# Substitutions in a minibinder against an HTH dtxR-type domain-containing protein

The target was an HTH dtxR-type domain-containing protein from the Terrabacteria group.

Target sequence: MTETVASLSENVQMYLVAIARSREGNQPVPLSQLAEEFSISSSAVNEMCRKLEKEGYLTYQPYKGVLLTPRGEEKAYYILRRHRLWEVFLVEKLNYNYEDAHGTACQLEHSTSRALADHLAIFLGHPKVNPQGAPIPSGKQRRPF

Starting binder sequence: MTKEERKIFLKLMKIVLEVDPELLKKLGFSDEDIEQLKRMYNEGYTVEELREFMKEVYKKNKQ

Folding the sequences together gives this model.
Amino acid sequence: MTETVASLSENVQMYLVAIARSREGNQPVPLSQLAEEFSISSSAVNEMCRKLEKEGYLTYQPYKGVLLTPRGEEKAYYILRRHRLWEVFLVEKLNYNYEDAHGTACQLEHSTSRALADHLAIFLGHPKVNPQGAPIPSGKQRRPF
Amino acid sequence: MTKEERKIFLKLMKIVLEVDPELLKKLGFSDEDIEQLKRMYNEGYTVEELREFMKEVYKKNKQ
Repeated sequence: MTETVASLSENVQMYLVAIARSREGNQPVPLSQLAEEFSISSSAVNEMCRKLEKEGYLTYQPYKGVLLTPRGEEKAYYILRRHRLWEVFLVEKLNYNYEDAHGTACQLEHSTSRALADHLAIFLGHPKVNPQGAPIPSGKQRRPF
Repeated sequence: MTKEERKIFLKLMKIVLEVDPELLKKLGFSDEDIEQLKRMYNEGYTVEELREFMKEVYKKNKQ
């Protein structure tokens, strides 16, 4: 796998994860909120969100913001779960510092099958949070819409 | 660590060593480190010994 492909996936991951974390139930996430979180212009956020809509990851709600599609949500929770399970494993079982665990988890998440993630969760005792207190998605939810 | 937890760790190691050895390379394991871990697993080293080896690889790579 090339680093260029991974970099593109990281931007997609960043937006999808941010939208998934920021929403309250099915409420749209305002573009201004994403712009503030990423410290970039609203026009840059809008440009990326248009790309993500074209690729089927989100939809615009006029004057309110964006919602993940089922495809977008599935990808966001798939990524978050594997990422955060690896962080727990690396910190608690292999004594990684958090920064190294986070960076390594970014590299591992794309290679982690559902079966491997499930075994990891079982071994760790089904942790609810990563080492920083961030919630770990359950893995039962594929298509909440 | 309970008996059940040790069994699950060993199953995890089997999956990684046999199906996804590329994950170990992303953890910083050299080909020699992977072969050593594989040998330790097959020779019945304890879960604690396997974990200690993996920790040593991380420490080595940090230095």

All structures and binding changes described here are computational predictions, not experimental observations.

## Tyr58→Phe and Lys62→Phe

Engineered into the starting binder, Tyr58→Phe and Lys62→Phe loosened predicted binding. In the binder's fourth helix, Tyr58 had packed against target Asn95, Tyr96 and Asp100 and hydrogen-bonded to Asp100 and the Asn97 backbone, while Lys62 formed a salt bridge with Asp100. The mutant could not be placed reliably, perhaps because phenylalanine offers neither a hydroxyl nor a charge.

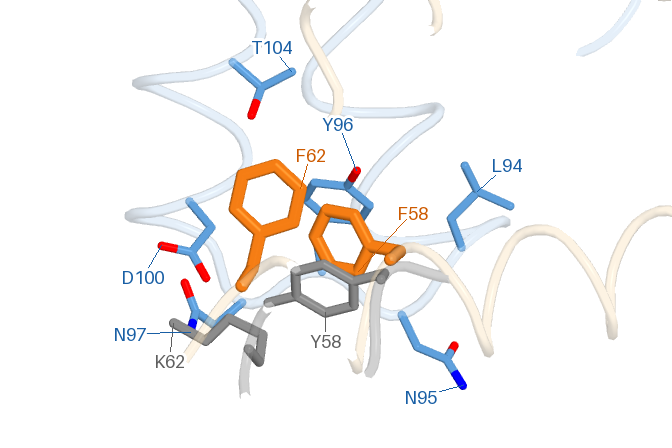
Tyr58→Phe and Lys62→Phe, laid onto the earlier pose near target Asn97 and Asp100, with old side chains gray, new ones orange and target residues blue. Only one of the repeated predictions is pictured each time, with dashes for its possible hydrogen bonds; the text counts only contacts that most of the models share.

## Leu23→Val and Tyr58→Lys

Leu23→Val with Tyr58→Lys was evaluated for its effect on binding, and the computed call was unfavorable. Leu23, in the binder's second helix, had rested against target Leu108 and Ser111. Valine has less reach, and lysine, though able to pair with an aspartate, lacks tyrosine's flat packing surface. No dependable pose emerged, and either loss could have mattered.

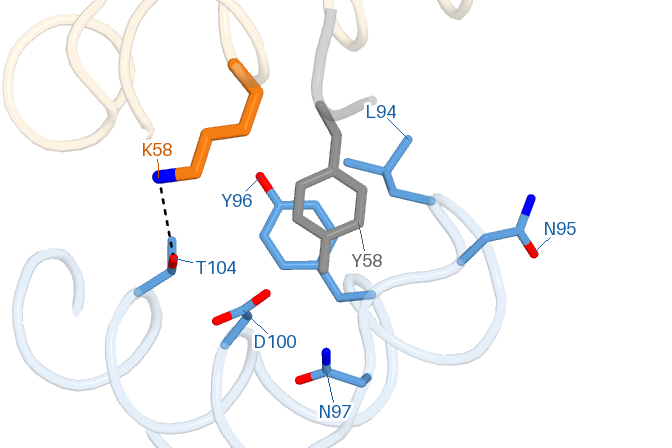
Tyr58→Lys near target Tyr96, Asn97 and Asp100.

## Phe9→Leu and Lys55→Tyr

It would seem that Phe9→Leu with Lys55→Tyr left predicted affinity lower. Phe9, in the binder's first helix, had packed against target Phe89 and Phe123, and Lys55, in the fourth, against target Leu94 and Asn95. The mutant's placement was uncertain. Leucine may have covered the aromatic patch poorly, or tyrosine may have crowded a site suited to a flexible chain.

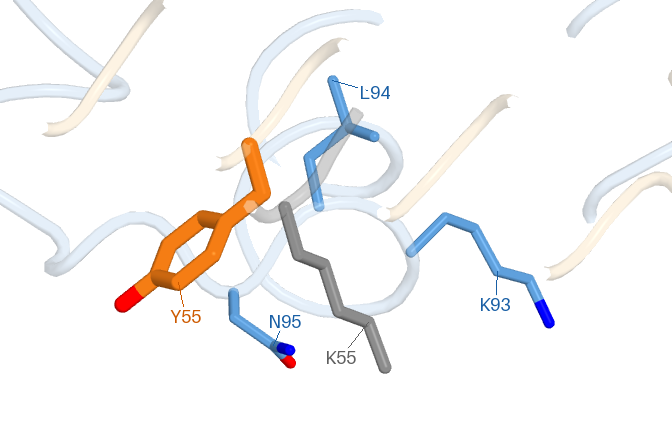
Lys55→Tyr beside target Lys93, Leu94 and Asn95.

## Arg51→Gln

Arg51→Gln strengthened modelled binding and was carried forward. In the binder's fourth helix, arginine had only grazed target Glu92, Lys93 and Leu94, whereas glutamine hydrogen-bonded to the Lys93 backbone. The gain plausibly came from that bond, and perhaps from removing a positive charge near the lysine.

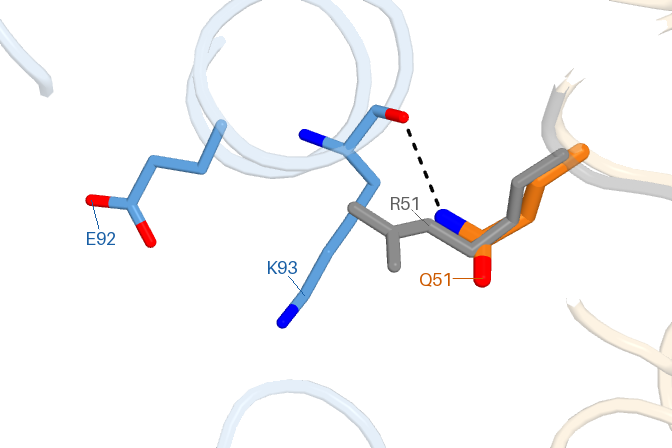
Arg51→Gln beside target Glu92 and Lys93.

## Glu5→Phe

Glu5→Phe, compared with the best design so far, was predicted to reduce affinity. Glutamate, early in the binder's first helix, had made only marginal contact with target Phe123, and the new ring packed against it. That apparently useful contact did not explain the decline.

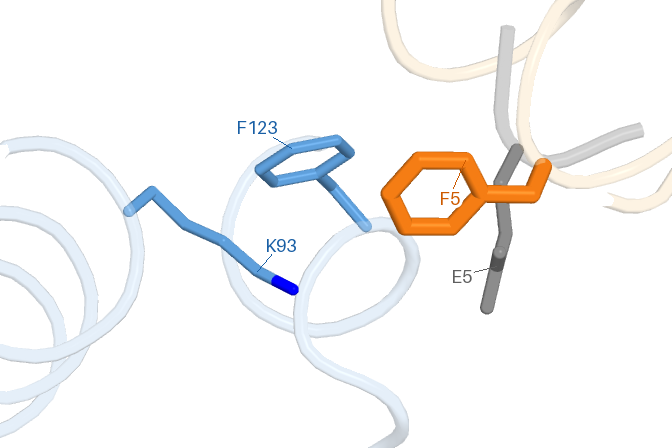
Glu5→Phe near target Lys93 and Phe123.

## Gln51→Glu and Tyr58→Phe

Introduced together, Gln51→Glu and Tyr58→Phe greatly loosened predicted binding, leaving no trustworthy pose. Binder Gln51 had bonded to the backbone of target Lys93, and a charged glutamate cannot donate a hydrogen bond as an amide does. Phenylalanine kept the ring at binder position 58 but lacked the hydroxyl for polar contacts around target Asp100. Both changes may have contributed.

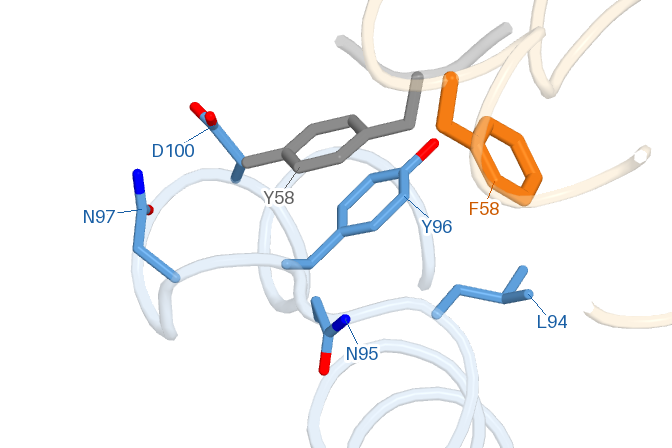
Tyr58→Phe near target Tyr96, Asn97 and Asp100.

## Lys26→Tyr, Lys55→Glu and Tyr58→Trp

When Lys26→Tyr, Lys55→Glu and Tyr58→Trp were evaluated together, the computed call was strongly unfavorable. Lys26, in the binder's second helix, had packed against target Gln107 and Leu108 and hydrogen-bonded to Ser111 and the Gln107 backbone. Tyrosine might not reproduce that geometry, while the other substitutions reversed a charge beside target Leu94 and enlarged the ring beside Asp100. No pose was certain enough to separate these effects.

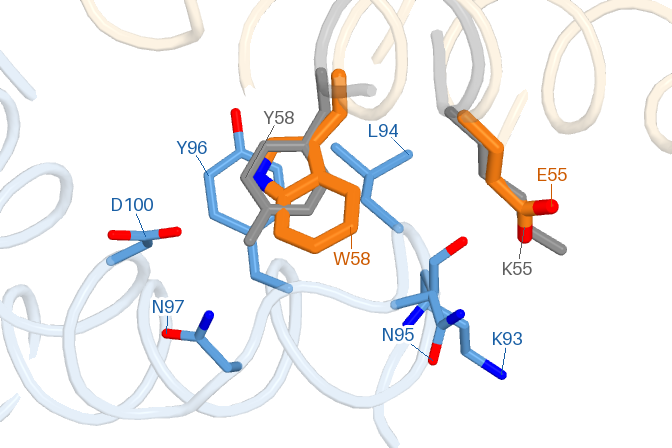
Tyr58→Trp and Lys55→Glu near target Leu94, Asn95 and Asp100.

## Leu27→Ala, Lys55→Asn and Tyr58→Gln

It appeared that Leu27→Ala, Lys55→Asn and Tyr58→Gln left predicted affinity much lower. Leu27, in the binder's second helix, had packed against target Leu108, while binder Lys55 and Tyr58 lay along the target's Leu94 to Asp100 stretch. Every replacement was smaller, so lost packing was a plausible cause, although the mutant had no reliable pose.

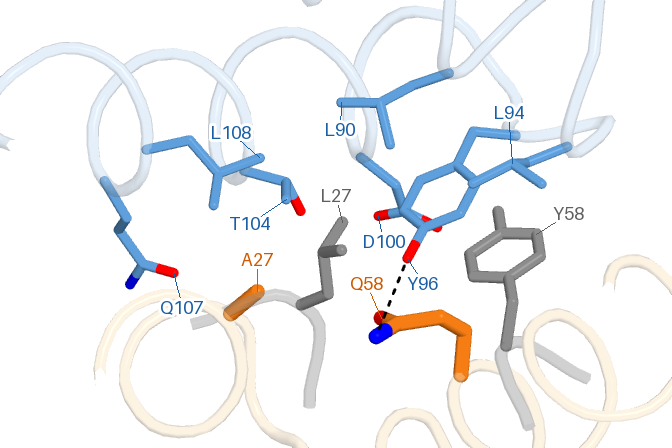
Tyr58→Gln and Leu27→Ala near target Tyr96, Asp100 and Leu108.

## Leu12→Met, Leu27→Ile and Tyr58→Trp

Leu12→Met, Leu27→Ile and Tyr58→Trp sharply weakened modelled binding, and the binder's placement became doubtful. Leu12, in its first helix, had contacted target Leu120, and Leu27 had contacted target Leu108. Both replacements stayed hydrophobic but changed shape. Tryptophan, bulkier and with a differently placed hydrogen-bond donor, was the likelier culprit, though it was not tested alone.

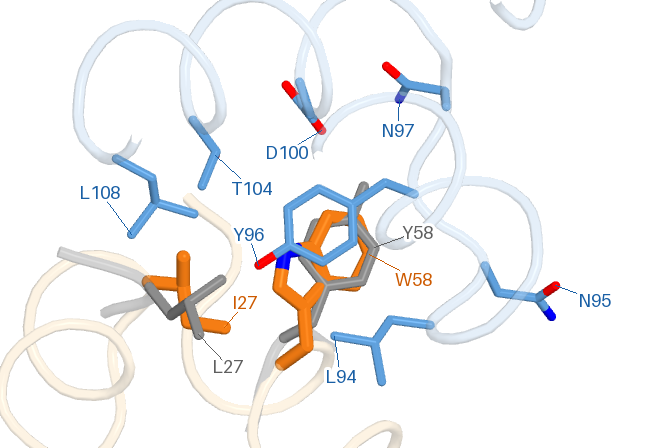
Tyr58→Trp and Leu27→Ile near target Tyr96, Asp100 and Leu108.

## Ile15→Leu

Ile15→Leu, compared with the best design so far, was predicted to roughly preserve affinity and was not adopted. Both isomers packed against target His119 from the binder's first helix, suggesting that this contact tolerated either branching pattern.

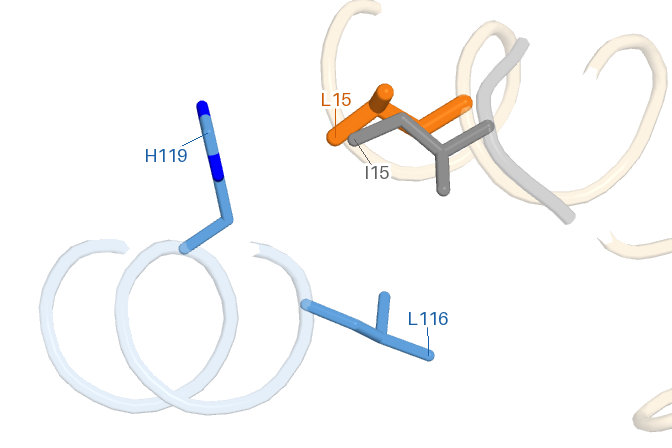
Ile15→Leu beside target Leu116 and His119.

## Leu12→Val, Leu27→Tyr and Tyr58→Arg

Built into the best design so far, Leu12→Val, Leu27→Tyr and Tyr58→Arg loosened predicted binding severely. They shortened the binder side chain that had met target Leu120, enlarged the one against Leu108, and replaced the ring beside Asp100 with a positive charge. No credible pose resulted, so any attraction between arginine and aspartate was apparently insufficient.

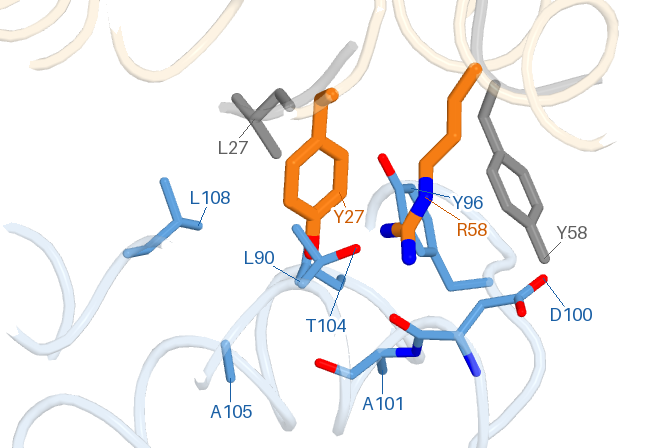
Tyr58→Arg and Leu27→Tyr, laid onto the earlier pose near target Asp100, Thr104 and Leu108.

## Gln51→Asn and Tyr58→Phe

Gln51→Asn with Tyr58→Phe was assessed, and the predicted effect on binding was very unfavorable. Asparagine kept the amide at binder position 51 but may have been too short to reach the target's Lys93 backbone. The pose was again unresolved, as in each earlier mutant carrying Phe58, which pointed toward the importance of tyrosine's hydroxyl without isolating it.

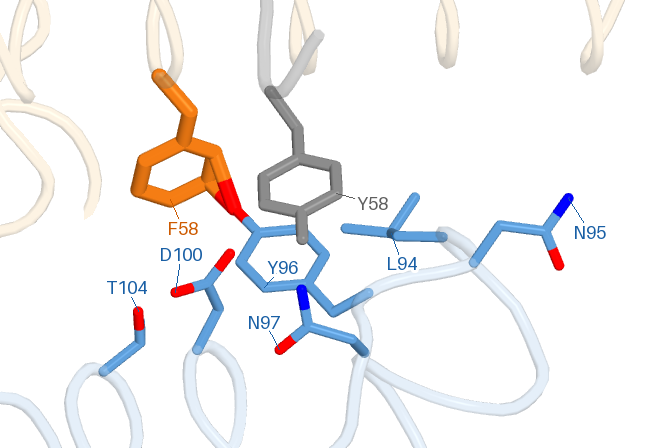
Tyr58→Phe near target Asn95, Asn97 and Asp100.

## Asp20→Glu, Lys26→Arg and Met54→Glu

Asp20→Glu, Lys26→Arg and Met54→Glu seemed to leave predicted affinity far lower, with no settled pose. Asp20, in a binder loop, had only brushed target Ser111. Arginine's broader tip may have disturbed the bonds that binder Lys26 made to target Gln107 and Ser111. Met54, in the binder's fourth helix, had packed against target Leu94, where burying a carboxylate would probably be costly.

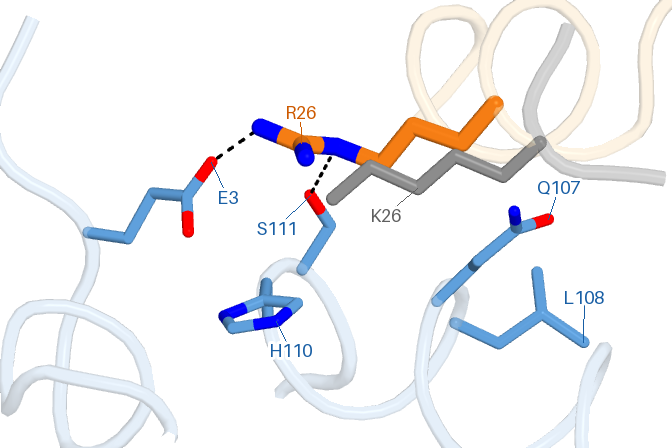
Lys26→Arg near target Gln107, Leu108 and Ser111.

## Leu12→Ile, Ile15→Leu and Asp20→Glu

Leu12→Ile, Ile15→Leu and Asp20→Glu greatly strengthened modelled binding, and all were carried forward. Where binder Leu12 had packed only against target Leu120, isoleucine also met Leu116, His119 and Phe123. Binder position 15 shifted from target His119 to Ala115 and Leu116, and the longer Glu20 hydrogen-bonded to target Ser113.

Elsewhere, binder Glu5, Val16 and Leu23 gained packing against target Phe123, Leu116 and Ser111, respectively, suggesting that the binder had seated more closely. Ile15→Leu had been neutral alone, and no single substitution could be credited.

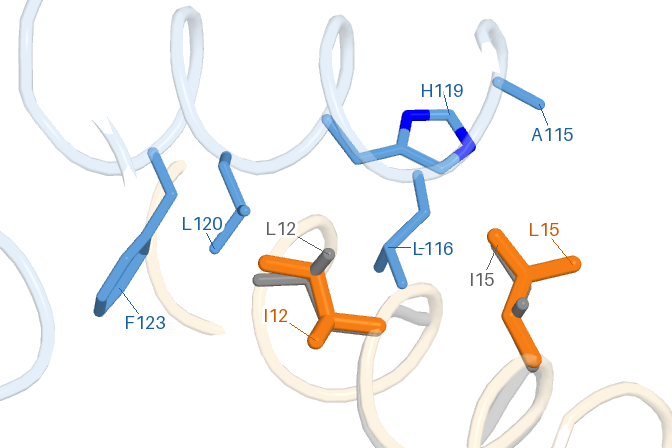
Leu12→Ile and Ile15→Leu against target Leu116, His119, Leu120 and Phe123.

## Val16→Leu and Asp33→Glu

Val16→Leu with Asp33→Glu, compared with the best design so far, was predicted to enhance affinity, and both were kept. In the binder's first helix, Val16 had packed against target Leu116, whereas leucine only skimmed Trp86 and Leu116. Position 33, in the third helix, had no lasting target contact either way, and binder Leu15 lost target Ala115. The contacts did not account for the gain, though both new residues generally favor helices more than those they replaced.

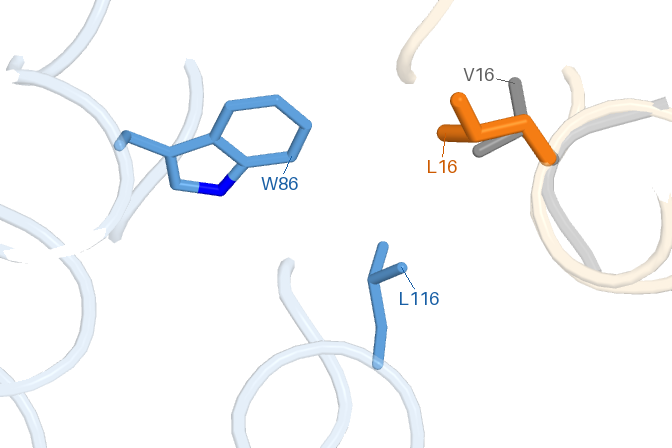
Val16→Leu near target Trp86 and Leu116.

## Glu5→Gln and Leu15→Ile

Added to the best design so far, Glu5→Gln and Leu15→Ile essentially preserved predicted binding and were not retained. Binder position 5 still packed against target Phe123, and position 15 against Leu116 and His119, although binder Glu20 lost its packing on Leu116. Replacements of similar size seemed acceptable at both sites.

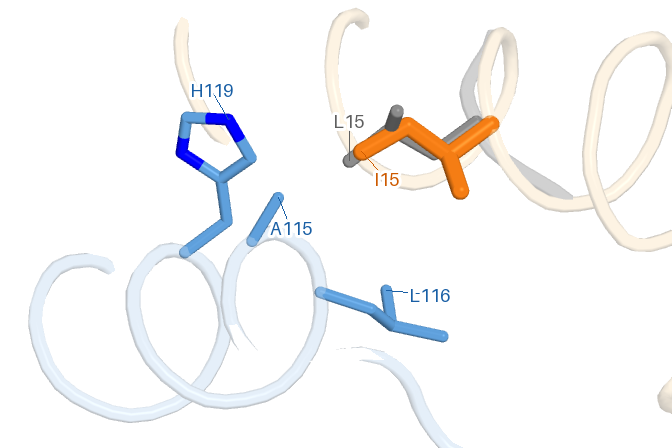
Leu15→Ile beside target Ala115, Leu116 and His119.

## Phe9→Lys

Phe9→Lys was evaluated alone, and the computed call on binding was strongly unfavorable. Lysine kept contact with target Phe123 but lost Phe89 and brought a positive charge close to target Lys93. Binder Met1 and Glu5 also lost Phe123, and binder Ile8 lost His119. Removing the ring probably unseated this end of the first helix, with charge repulsion adding to the cost.

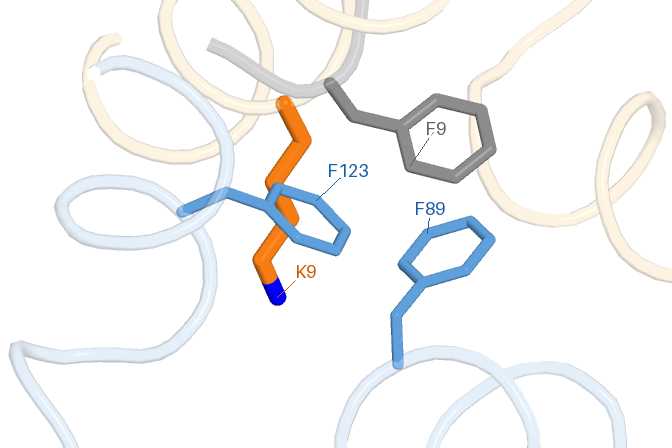
Phe9→Lys beside target Phe89 and Phe123.

## Lys55→Trp and Tyr58→Leu

It would seem that Lys55→Trp with Tyr58→Leu left predicted affinity much lower. Tryptophan added bulk where binder Lys55 had lain against target Leu94 and Asn95, and leucine could not supply tyrosine's side-chain bonds around Asn97 and Asp100. The mutant could not be positioned with confidence, suggesting that hydrophobic surface alone did not satisfy this partly polar loop.

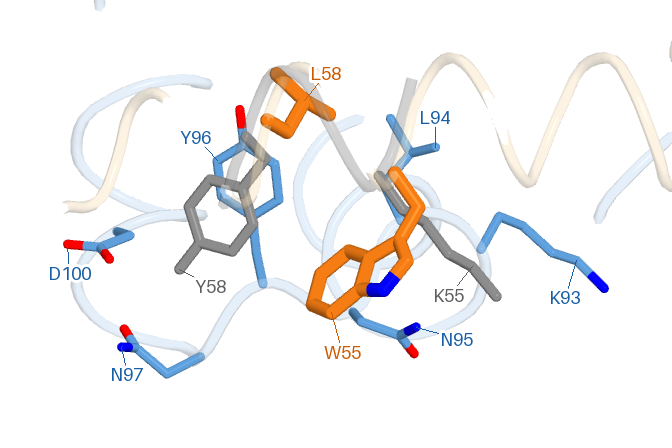
Tyr58→Leu and Lys55→Trp near target Leu94, Asn95 and Asp100.

## Glu5→Gln, Ile12→Val and Leu27→Val

Glu5→Gln, Ile12→Val and Leu27→Val markedly weakened modelled binding. Binder Val12 kept target His119 and Leu120 but lost Leu116 and Phe123, while Val27 kept Leu108 and exchanged Trp86 for Thr104. Binder Gln5 now only grazed Phe123, and Ile8 lost His119. Since Gln5 had been tolerated earlier, the smaller valines probably caused the decline by underfilling the hydrophobic interface.

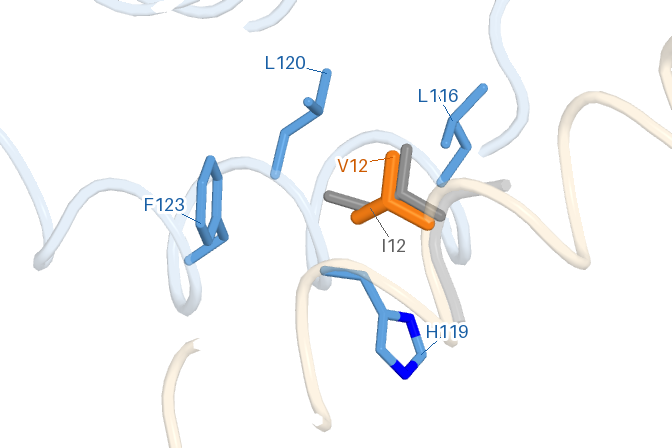
Ile12→Val beside target Leu116, His119, Leu120 and Phe123.

## The resulting design

The best design overall carried Leu12→Ile, Ile15→Leu, Val16→Leu, Asp20→Glu, Asp33→Glu and Arg51→Gln. It was predicted to bind far better than the starting binder, with a confidently modelled interface.

Final binder sequence: MTKEERKIFLKIMKLLLEVEPELLKKLGFSDEEIEQLKRMYNEGYTVEELQEFMKEVYKKNKQ

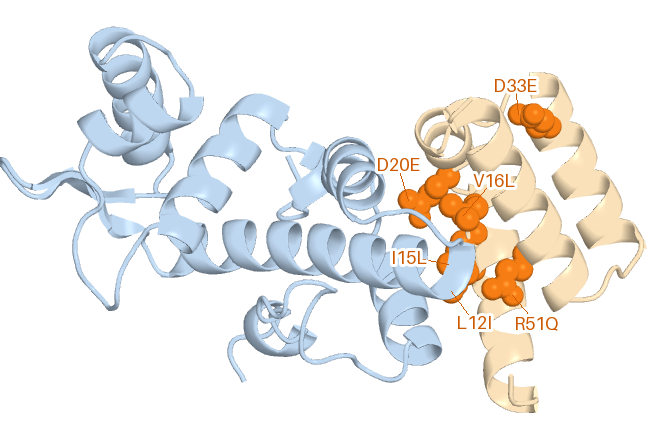
The whole final complex, with the target pale blue, the binder pale orange and side chains that differ from the start as orange spheres.

## What the predictions favored

Against the target's Phe89, Leu116, His119, Leu120 and Phe123, the predictions favored a well-filled hydrophobic face on the binder's first helix: phenylalanine at position 9, isoleucine at 12, and leucine or isoleucine at 15, supported by Ile8. In the middle of the interface, they favored binder Leu23 and Leu27 against target Leu108, with Glu20 bonding to target Ser113 and Lys26 to Gln107 and Ser111.

Along the target's Lys93 to Asp100 stretch, they favored binder Gln51 for its backbone hydrogen bond, Met54 and Lys55 against Leu94, and Tyr58 for its combination of ring and hydroxyl. Every mutant lacking Tyr58 lost its reliable pose, though each also carried other substitutions. The starting salt bridge from binder Lys62 was absent from the final interface.

The clearest single substitutions to avoid were lysine at binder position 9 and phenylalanine at 5. On the less direct evidence of combined substitutions, the predictions also disfavored replacing Tyr58, Lys26 or Lys55, shrinking position 12, 23 or 27, and putting a carboxylate at 54.